# A nanobody against a CoA-binding domain-containing protein

The surface covered by this nanobody lay on a CoA-binding domain-containing protein from Actinomycetota. It comprised a helix near the start of the chain, the final helix and the terminal residue, and it mixed hydrophobic side chains with charged ones.

Target sequence: MEHISLDPRHQVAESCPAPEIADVPGDDELALALARTSRVAIVGASPNPSRTSYQIAVWLMEHTPYEVYLVNPAAAGEEIQGHGFYDSLADLPVRVDLVDVFRRAEHTPAVAADAVAANAKALWLQLGITNADAMARARAAGMLAVQNRCIKVEYRRLQDRITSFRAL

Starting nanobody: QVQLQESGGGLVQAGGSLRLSCAASGYTSSILITGWYRQAPGKEREFVAAIFDTGFTYYADSVKGRFTISRDNAKNTVYLQMNSLKPEDTAVYYCAAVAKVGGIISKYWGQGTQVTVSS

Predicted structure:
Amino acid sequence: MEHISLDPRHQVAESCPAPEIADVPGDDELALALARTSRVAIVGASPNPSRTSYQIAVWLMEHTPYEVYLVNPAAAGEEIQGHGFYDSLADLPVRVDLVDVFRRAEHTPAVAADAVAANAKALWLQLGITNADAMARARAAGMLAVQNRCIKVEYRRLQDRITSFRAL
Amino acid sequence: QVQLQESGGGLVQAGGSLRLSCAASGYTSSILITGWYRQAPGKEREFVAAIFDTGFTYYADSVKGRFTISRDNAKNTVYLQMNSLKPEDTAVYYCAAVAKVGGIISKYWGQGTQVTVSS
Repeated sequence: MEHISLDPRHQVAESCPAPEIADVPGDDELALALARTSRVAIVGASPNPSRTSYQIAVWLMEHTPYEVYLVNPAAAGEEIQGHGFYDSLADLPVRVDLVDVFRRAEHTPAVAADAVAANAKALWLQLGITNADAMARARAAGMLAVQNRCIKVEYRRLQDRITSFRAL
Repeated sequence: QVQLQESGGGLVQAGGSLRLSCAASGYTSSILITGWYRQAPGKEREFVAAIFDTGFTYYADSVKGRFTISRDNAKNTVYLQMNSLKPEDTAVYYCAAVAKVGGIISKYWGQGTQVTVSS
């Protein structure tokens, strides 16, 4: 059953049965962002090799040109492939372009605020992680906002587009 | 394997318009992105605009709102409509295409066309 808005400019104020319109990044927008990324911070990275965040960190280090930074205050003194851990995004020695998030959904609005303060260009909540407030904060700051997607899966799926934009 | 030929450059007064054309030949169905670059005397070549095979467009901030990139697939030609031209737009404009031929993604360049904007 369809519901039609009387004022198209304020459709957000009405029930909408479809997924969020205009808020879902298209493949070209995703590929552009991934192609223009140089530095990635992984918030919630784990030093435990059995965890997905460890495996994604290693994959990015080995299969992309990205400089990878690891953020997890609980992992002080640990390393992944010679990369140490930082306590926070604010402690990073450089600005990162993309913040890749492995945190419980309820903590992601705070991560979004930290990413905005760090002047990142994209906020990426990994597969299984969604939070509307985090997405809204990132978008309000002009960031690309992605949720519920695995960065490895999307990078591989979009490889030709990423490579072609980098060649441009 | 992909050849690009620019045309449409010339002399125009500030505030005027020009339309550049980039005609592609060879493996044109393999083109993924076509774009425009420009190089002013003594400066590095800089990105201007691009159009993807999907129709997605992307512009440099310095030309956004004044320049429009478009494509005519039947003619294998990409256009750059340049409006509200300024002396700072004076440059050699180069067409570039990124194509996947034989599994290899490569960039191809045209020879360039001069655009001169007089004050």

Residues are numbered sequentially along each chain, not by an antibody scheme. At the outset, the binder's CDR2 loop lay against target D28, L32, R36 and F165, while CDR1 and CDR3 covered the target's closing stretch, from D160 to L168. Binder framework residues Y37 and F47 also met target L168. All structures and binding effects described here were computed, and experiments would be needed to confirm them.

Step 1. Carrying L32K and K107R, the binder was predicted to bind better than the starting design. In CDR1, leucine had rested on target S164, which lysine only grazed. In CDR3, arginine preserved the hydrogen bonds to the backbone of target A167 and L168, while binder F47 lost contact with L168. These contacts did not explain the gain. Both swaps were kept, and the variant became the current lead.

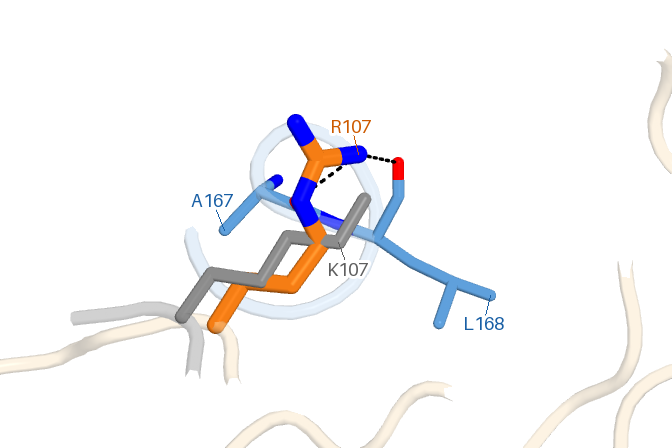
K107R beside target A167 and L168, with the old side chain gray, the new one orange and target residues blue. These views use one predicted model apiece and draw its polar contacts as dashes; the text goes by what most predictions agree on, which may be fewer bonds.

Step 2. Between the current lead and the V101I variant, the better predicted binder was the variant. Neither valine nor the larger isoleucine at this CDR3 position made lasting contact with the target, so the benefit may have been indirect, perhaps through loop shape. The swap was carried forward.

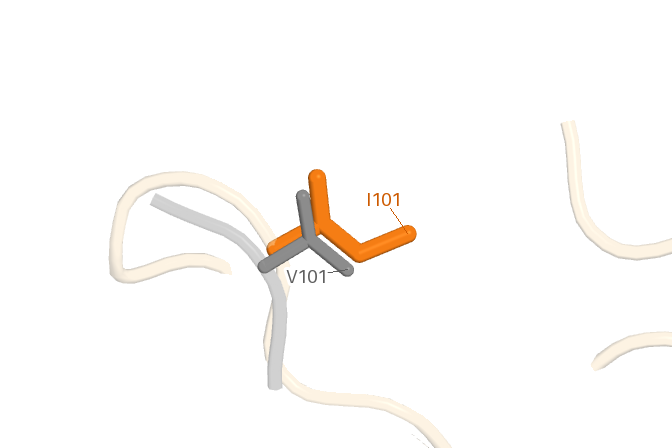
V101I, with no target residue near enough to be drawn.

Step 3. The main point about I33M with F56V was that the pair greatly weakened the modelled interaction. I33 in CDR1 had nestled against target S164, F165 and L168, and F56 in CDR2 had covered target D28, E29 and L32. The variant could not be placed reliably. A more flexible chain at one site or a missing ring at the other may have undone the fit, and both swaps were dropped.

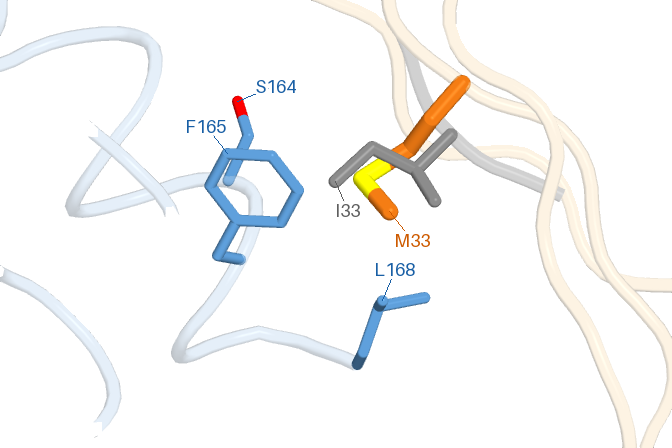
I33M with target S164, F165 and L168.

Step 4. On this prediction, A50F with A96L would make binding much weaker. Both alanines had only brushed target L168. The new phenylalanine in CDR2 pressed on target F165 and L168, while the leucine in CDR3 stayed marginal. Binder R107 gained contact with target A167, but binder Y37 lost its packing against L168, suggesting that added bulk disturbed an existing fit. The current lead stood.

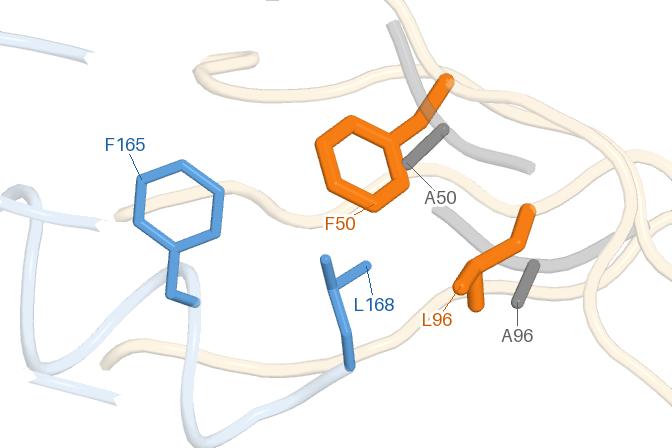
A50F and A96L with target F165 and L168.

Step 5. Computed affinity following G35S and F52I turned out far lower. Serine in CDR1, like glycine, scarcely reached target L168, yet binder Y37 again lost its packing there. In CDR2, isoleucine kept the ring's contact with target F165 but not with D28. Either crowding near the terminal leucine or poorer coverage of D28 could have been responsible. Neither swap was retained.

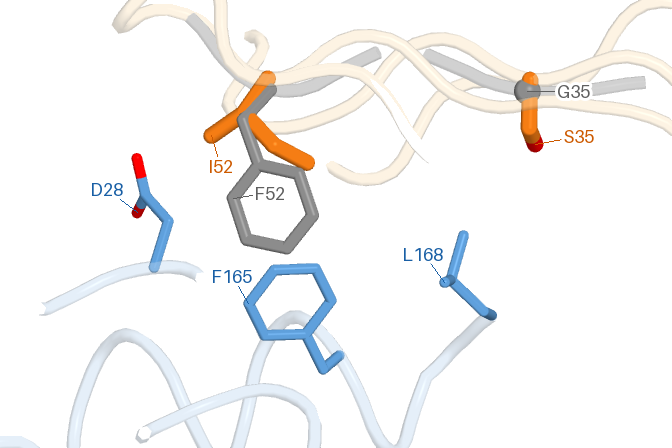
F52I and G35S with target D28, F165 and L168.

Step 6. With V98I, the binder was expected to bind worse than the current lead. Both side chains at this CDR3 position met target S164, A167 and L168. However, binder I33 no longer lay against target F165, nor binder R107 against L168. The extra carbon apparently unsettled its neighbours in a snug space, and valine stayed.

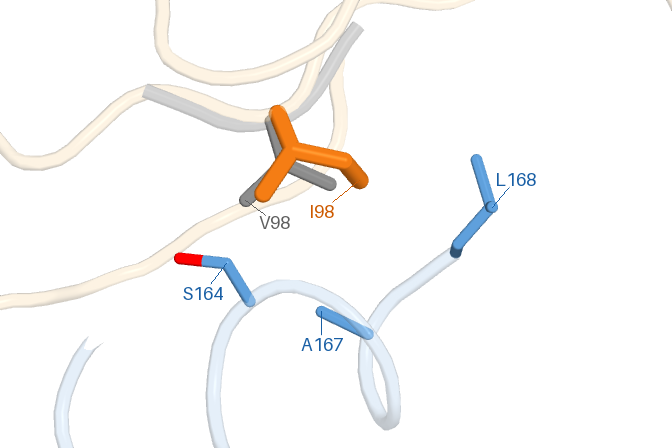
V98I with target S164, A167 and L168.

Step 7. Of the current lead and the T54N variant, the prediction favored the lead. Threonine in CDR2 had both hydrogen-bonded to target D28 and fitted closely against it. Asparagine kept only the bond, which suggested that the close fit had value of its own. The swap was set aside.

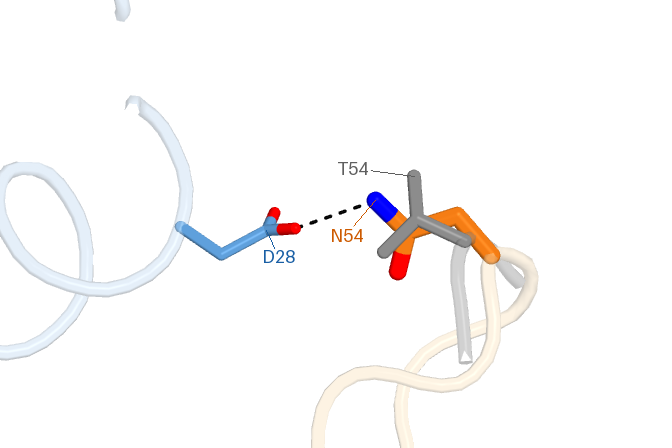
T54N with target D28.

Step 8. Taken together, T54L and A96I left the modelled strength of the interaction about the same. Leucine gave up the hydrogen bond to target D28 but lay against D28 and R161, and isoleucine reached target L168 more fully than alanine had. Binder R107 gained packing on target A167 but lost its hydrogen bond to L168, and binder D53 came near the like charge of D28. Gains and losses may have cancelled, and the current lead remained.

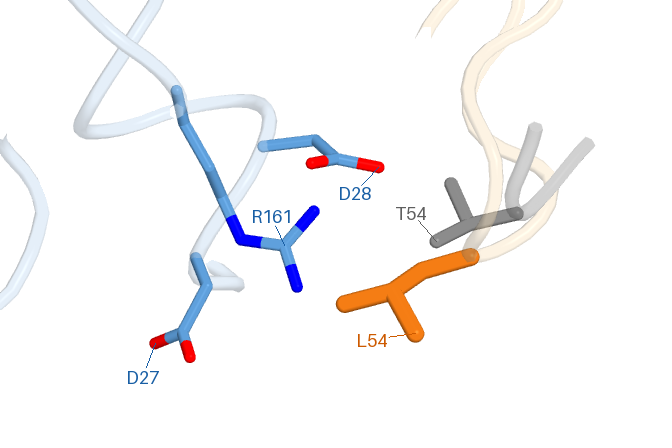
T54L with target D27, D28 and R161.

Step 9. By the prediction, I33Y with K100E would make binding far weaker. No dependable bound arrangement emerged. K100 in CDR3 had formed a salt bridge with target D160, which glutamate would be expected to repel, and tyrosine may have been too large for isoleucine's place among target S164, F165 and L168. The two effects could not be separated, and both swaps were discarded.

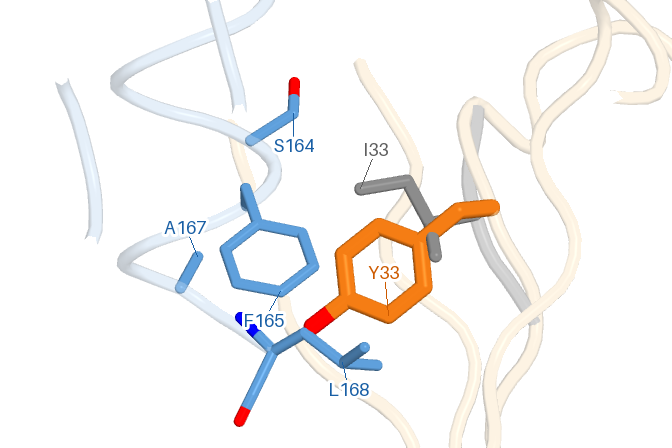
I33Y, with the variant laid onto the earlier design's pose, beside target S164, F165, A167 and L168.

Step 10. Predicted affinity after K32R and F52L came out much higher. Whereas lysine had merely skimmed target S164, arginine formed a salt bridge with target D160. Leucine kept the phenylalanine's contacts with target D28 and F165 and added R161, perhaps because it fitted between the helices more easily than a rigid ring. Binder Y58 lost its hydrogen bond to target R36. The variant became the current lead.

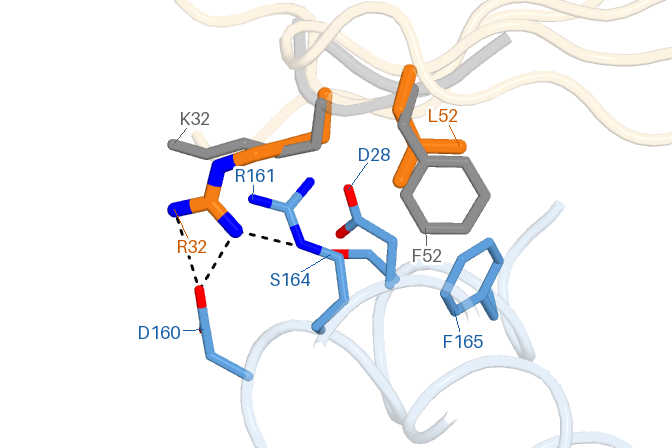
F52L and K32R with target D28, D160, R161, S164 and F165.

Step 11. Bearing R32Q and Y58D, the binder was computed to bind worse than the current lead. Glutamine replaced the salt bridge to target D160 with a hydrogen bond to S164. In CDR2, tyrosine had spread across target L32, R36 and F165, whereas aspartate touched L32 and paired with the charge of R36. The new salt bridge seemingly could not repay the combined losses, and neither swap was kept.

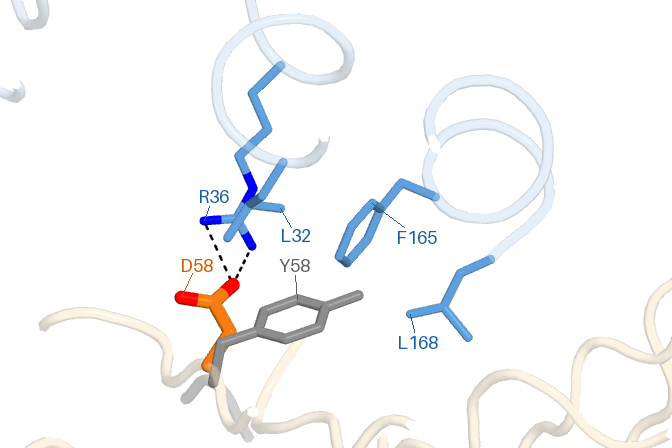
Y58D with target L32, R36, F165 and L168.

Step 12. Between the current lead and the V98G variant, the better predicted binder was the lead, by a wide margin. Valine had filled the space beside target S164, A167 and L168. Glycine made only glancing contact with the latter two, and binder L52 came away from target D28. Removing the side chain probably left a hollow and may have loosened the loop, so valine remained.

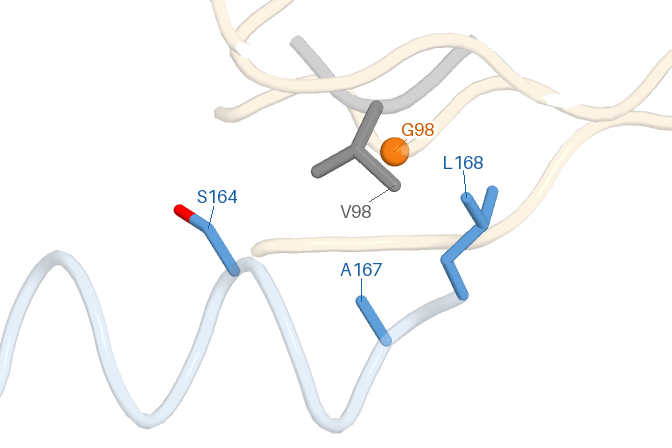
V98G with target S164, A167 and L168.

Step 13. The effect of F56R with V98M was to weaken the modelled interaction severely. The variant had no trustworthy placement on the target. Arginine replaced a ring that had covered target D28, E29, L32 and F165, and methionine lengthened the side chain facing target S164, A167 and L168. Any attraction between arginine and the nearby acids was apparently too little to offset the disruption. Both swaps were dropped.

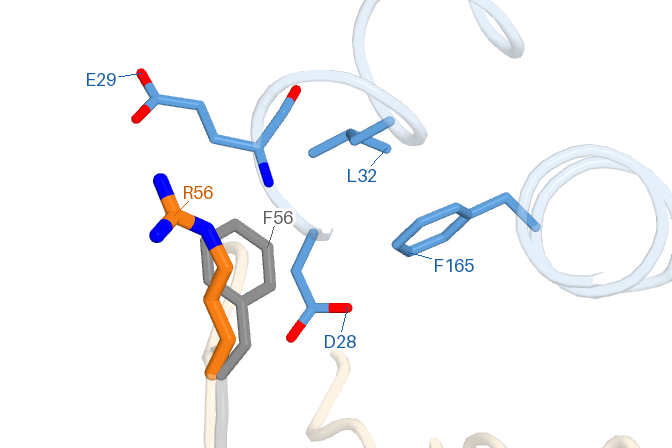
F56R, with the variant laid onto the earlier design's pose, beside target D28, E29, L32 and F165.

Step 14. As predicted here, L52F would make binding much weaker. The restored ring met target D28 and F165 but not R161, and binder Y58 regained its hydrogen bond to target R36 without making up the difference. Because binder R32 stayed in place, this reversal isolated position 52 and pointed to leucine as a major source of the gain in step 10. Leucine was retained.

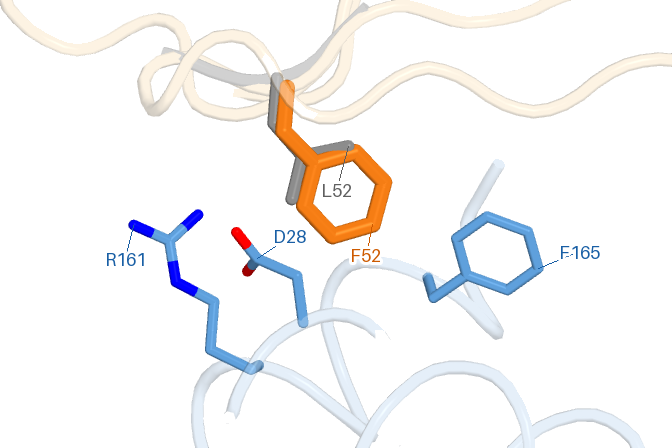
L52F with target D28, R161 and F165.

Step 15. Computed affinity following R32D and R107M proved far lower. Aspartate hydrogen-bonded to target S164 but could not pair with D160. Methionine still lay against target L168, but its side chain had no hydrogen bonds to offer the backbone of A167 and L168, and the binder shifted on the target. Lost anchoring, charge repulsion or both may have been to blame. The current lead stood.

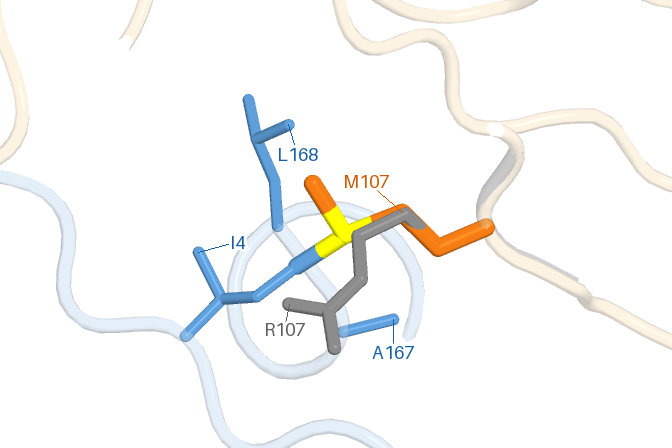
R107M, with the old binder laid onto the new pose, beside target I4, A167 and L168.

Step 16. Carrying R32I, the binder was predicted to bind much like the current lead. This position's salt bridge to target D160 disappeared, but isoleucine settled on target S164, and binder K100 and I105 packed against D160. That packing appeared to substitute for the charge pair. Arginine was left in place.

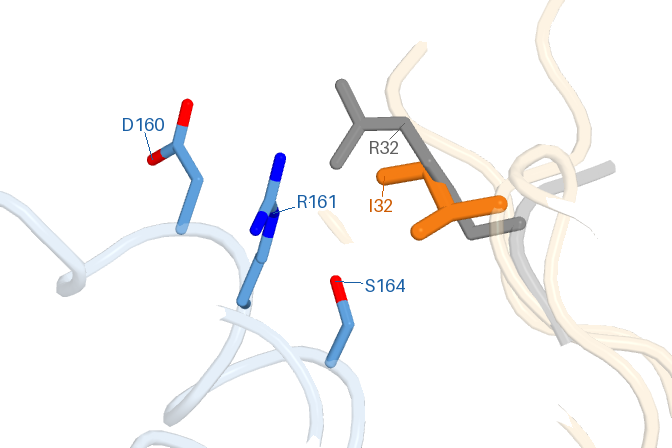
R32I with target D160, R161 and S164.

Step 17. Of the current lead and the variant with T28I and R32L, neither was clearly the better predicted binder. Binder position 28 in CDR1 made no stable target contact before or after. Leucine gave up the salt bridge to target D160, rested on S164 and made a backbone hydrogen bond to R161, while binder K100 and I105 again closed on D160. Similar compensation seemed likely, and the swaps were not adopted.

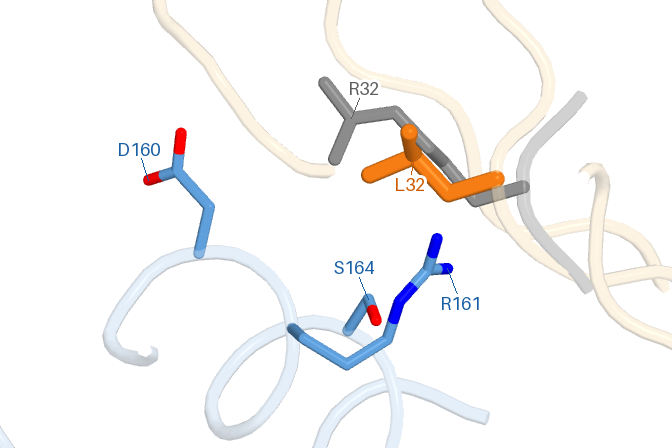
R32L with target D160, R161 and S164.

The best design overall was the lead from step 10, which differed from the start by L32R, F52L, V101I and K107R. It was predicted to bind far better than the start, through a confidently modelled interface that also included a salt bridge between binder D53 and target R161.

Final nanobody: QVQLQESGGGLVQAGGSLRLSCAASGYTSSIRITGWYRQAPGKEREFVAAILDTGFTYYADSVKGRFTISRDNAKNTVYLQMNSLKPEDTAVYYCAAVAKIGGIISRYWGQGTQVTVSS

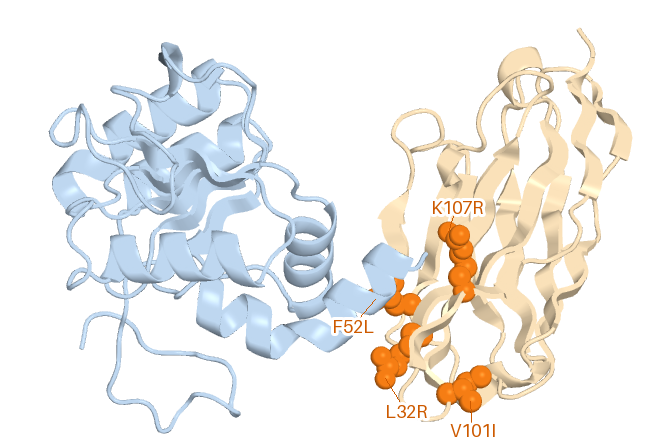
The whole final complex, with the target pale blue, the binder pale orange and the side chains that differ from the start as orange spheres.

For this target, the predictions favored closely sized hydrophobic side chains around its F165 and L168. The clearest cases were binder position 52, where leucine far outperformed phenylalanine, and position 98, where valine surpassed both isoleucine and glycine. At binder position 54, threonine, which packed against target D28, was preferred to asparagine. Isoleucine was favored over valine at 101, despite making no lasting contact.

Binder I33, F56 and Y58 supplied further packing, K100 paired with target D160, and Y37 and R107 hydrogen-bonded to the target's terminal backbone. Their individual worth was less certain, since Y37 was never swapped and the others changed only in pairs. Binder position 32 was tolerant, accepting arginine, isoleucine or leucine. The predictions went against variants that introduced acids at binder positions 32, 58 or 100, enlarged 33, 35 or 50, or removed the ring at 56 or the hydrogen-bond donor at 107, although each of those swaps came with a second.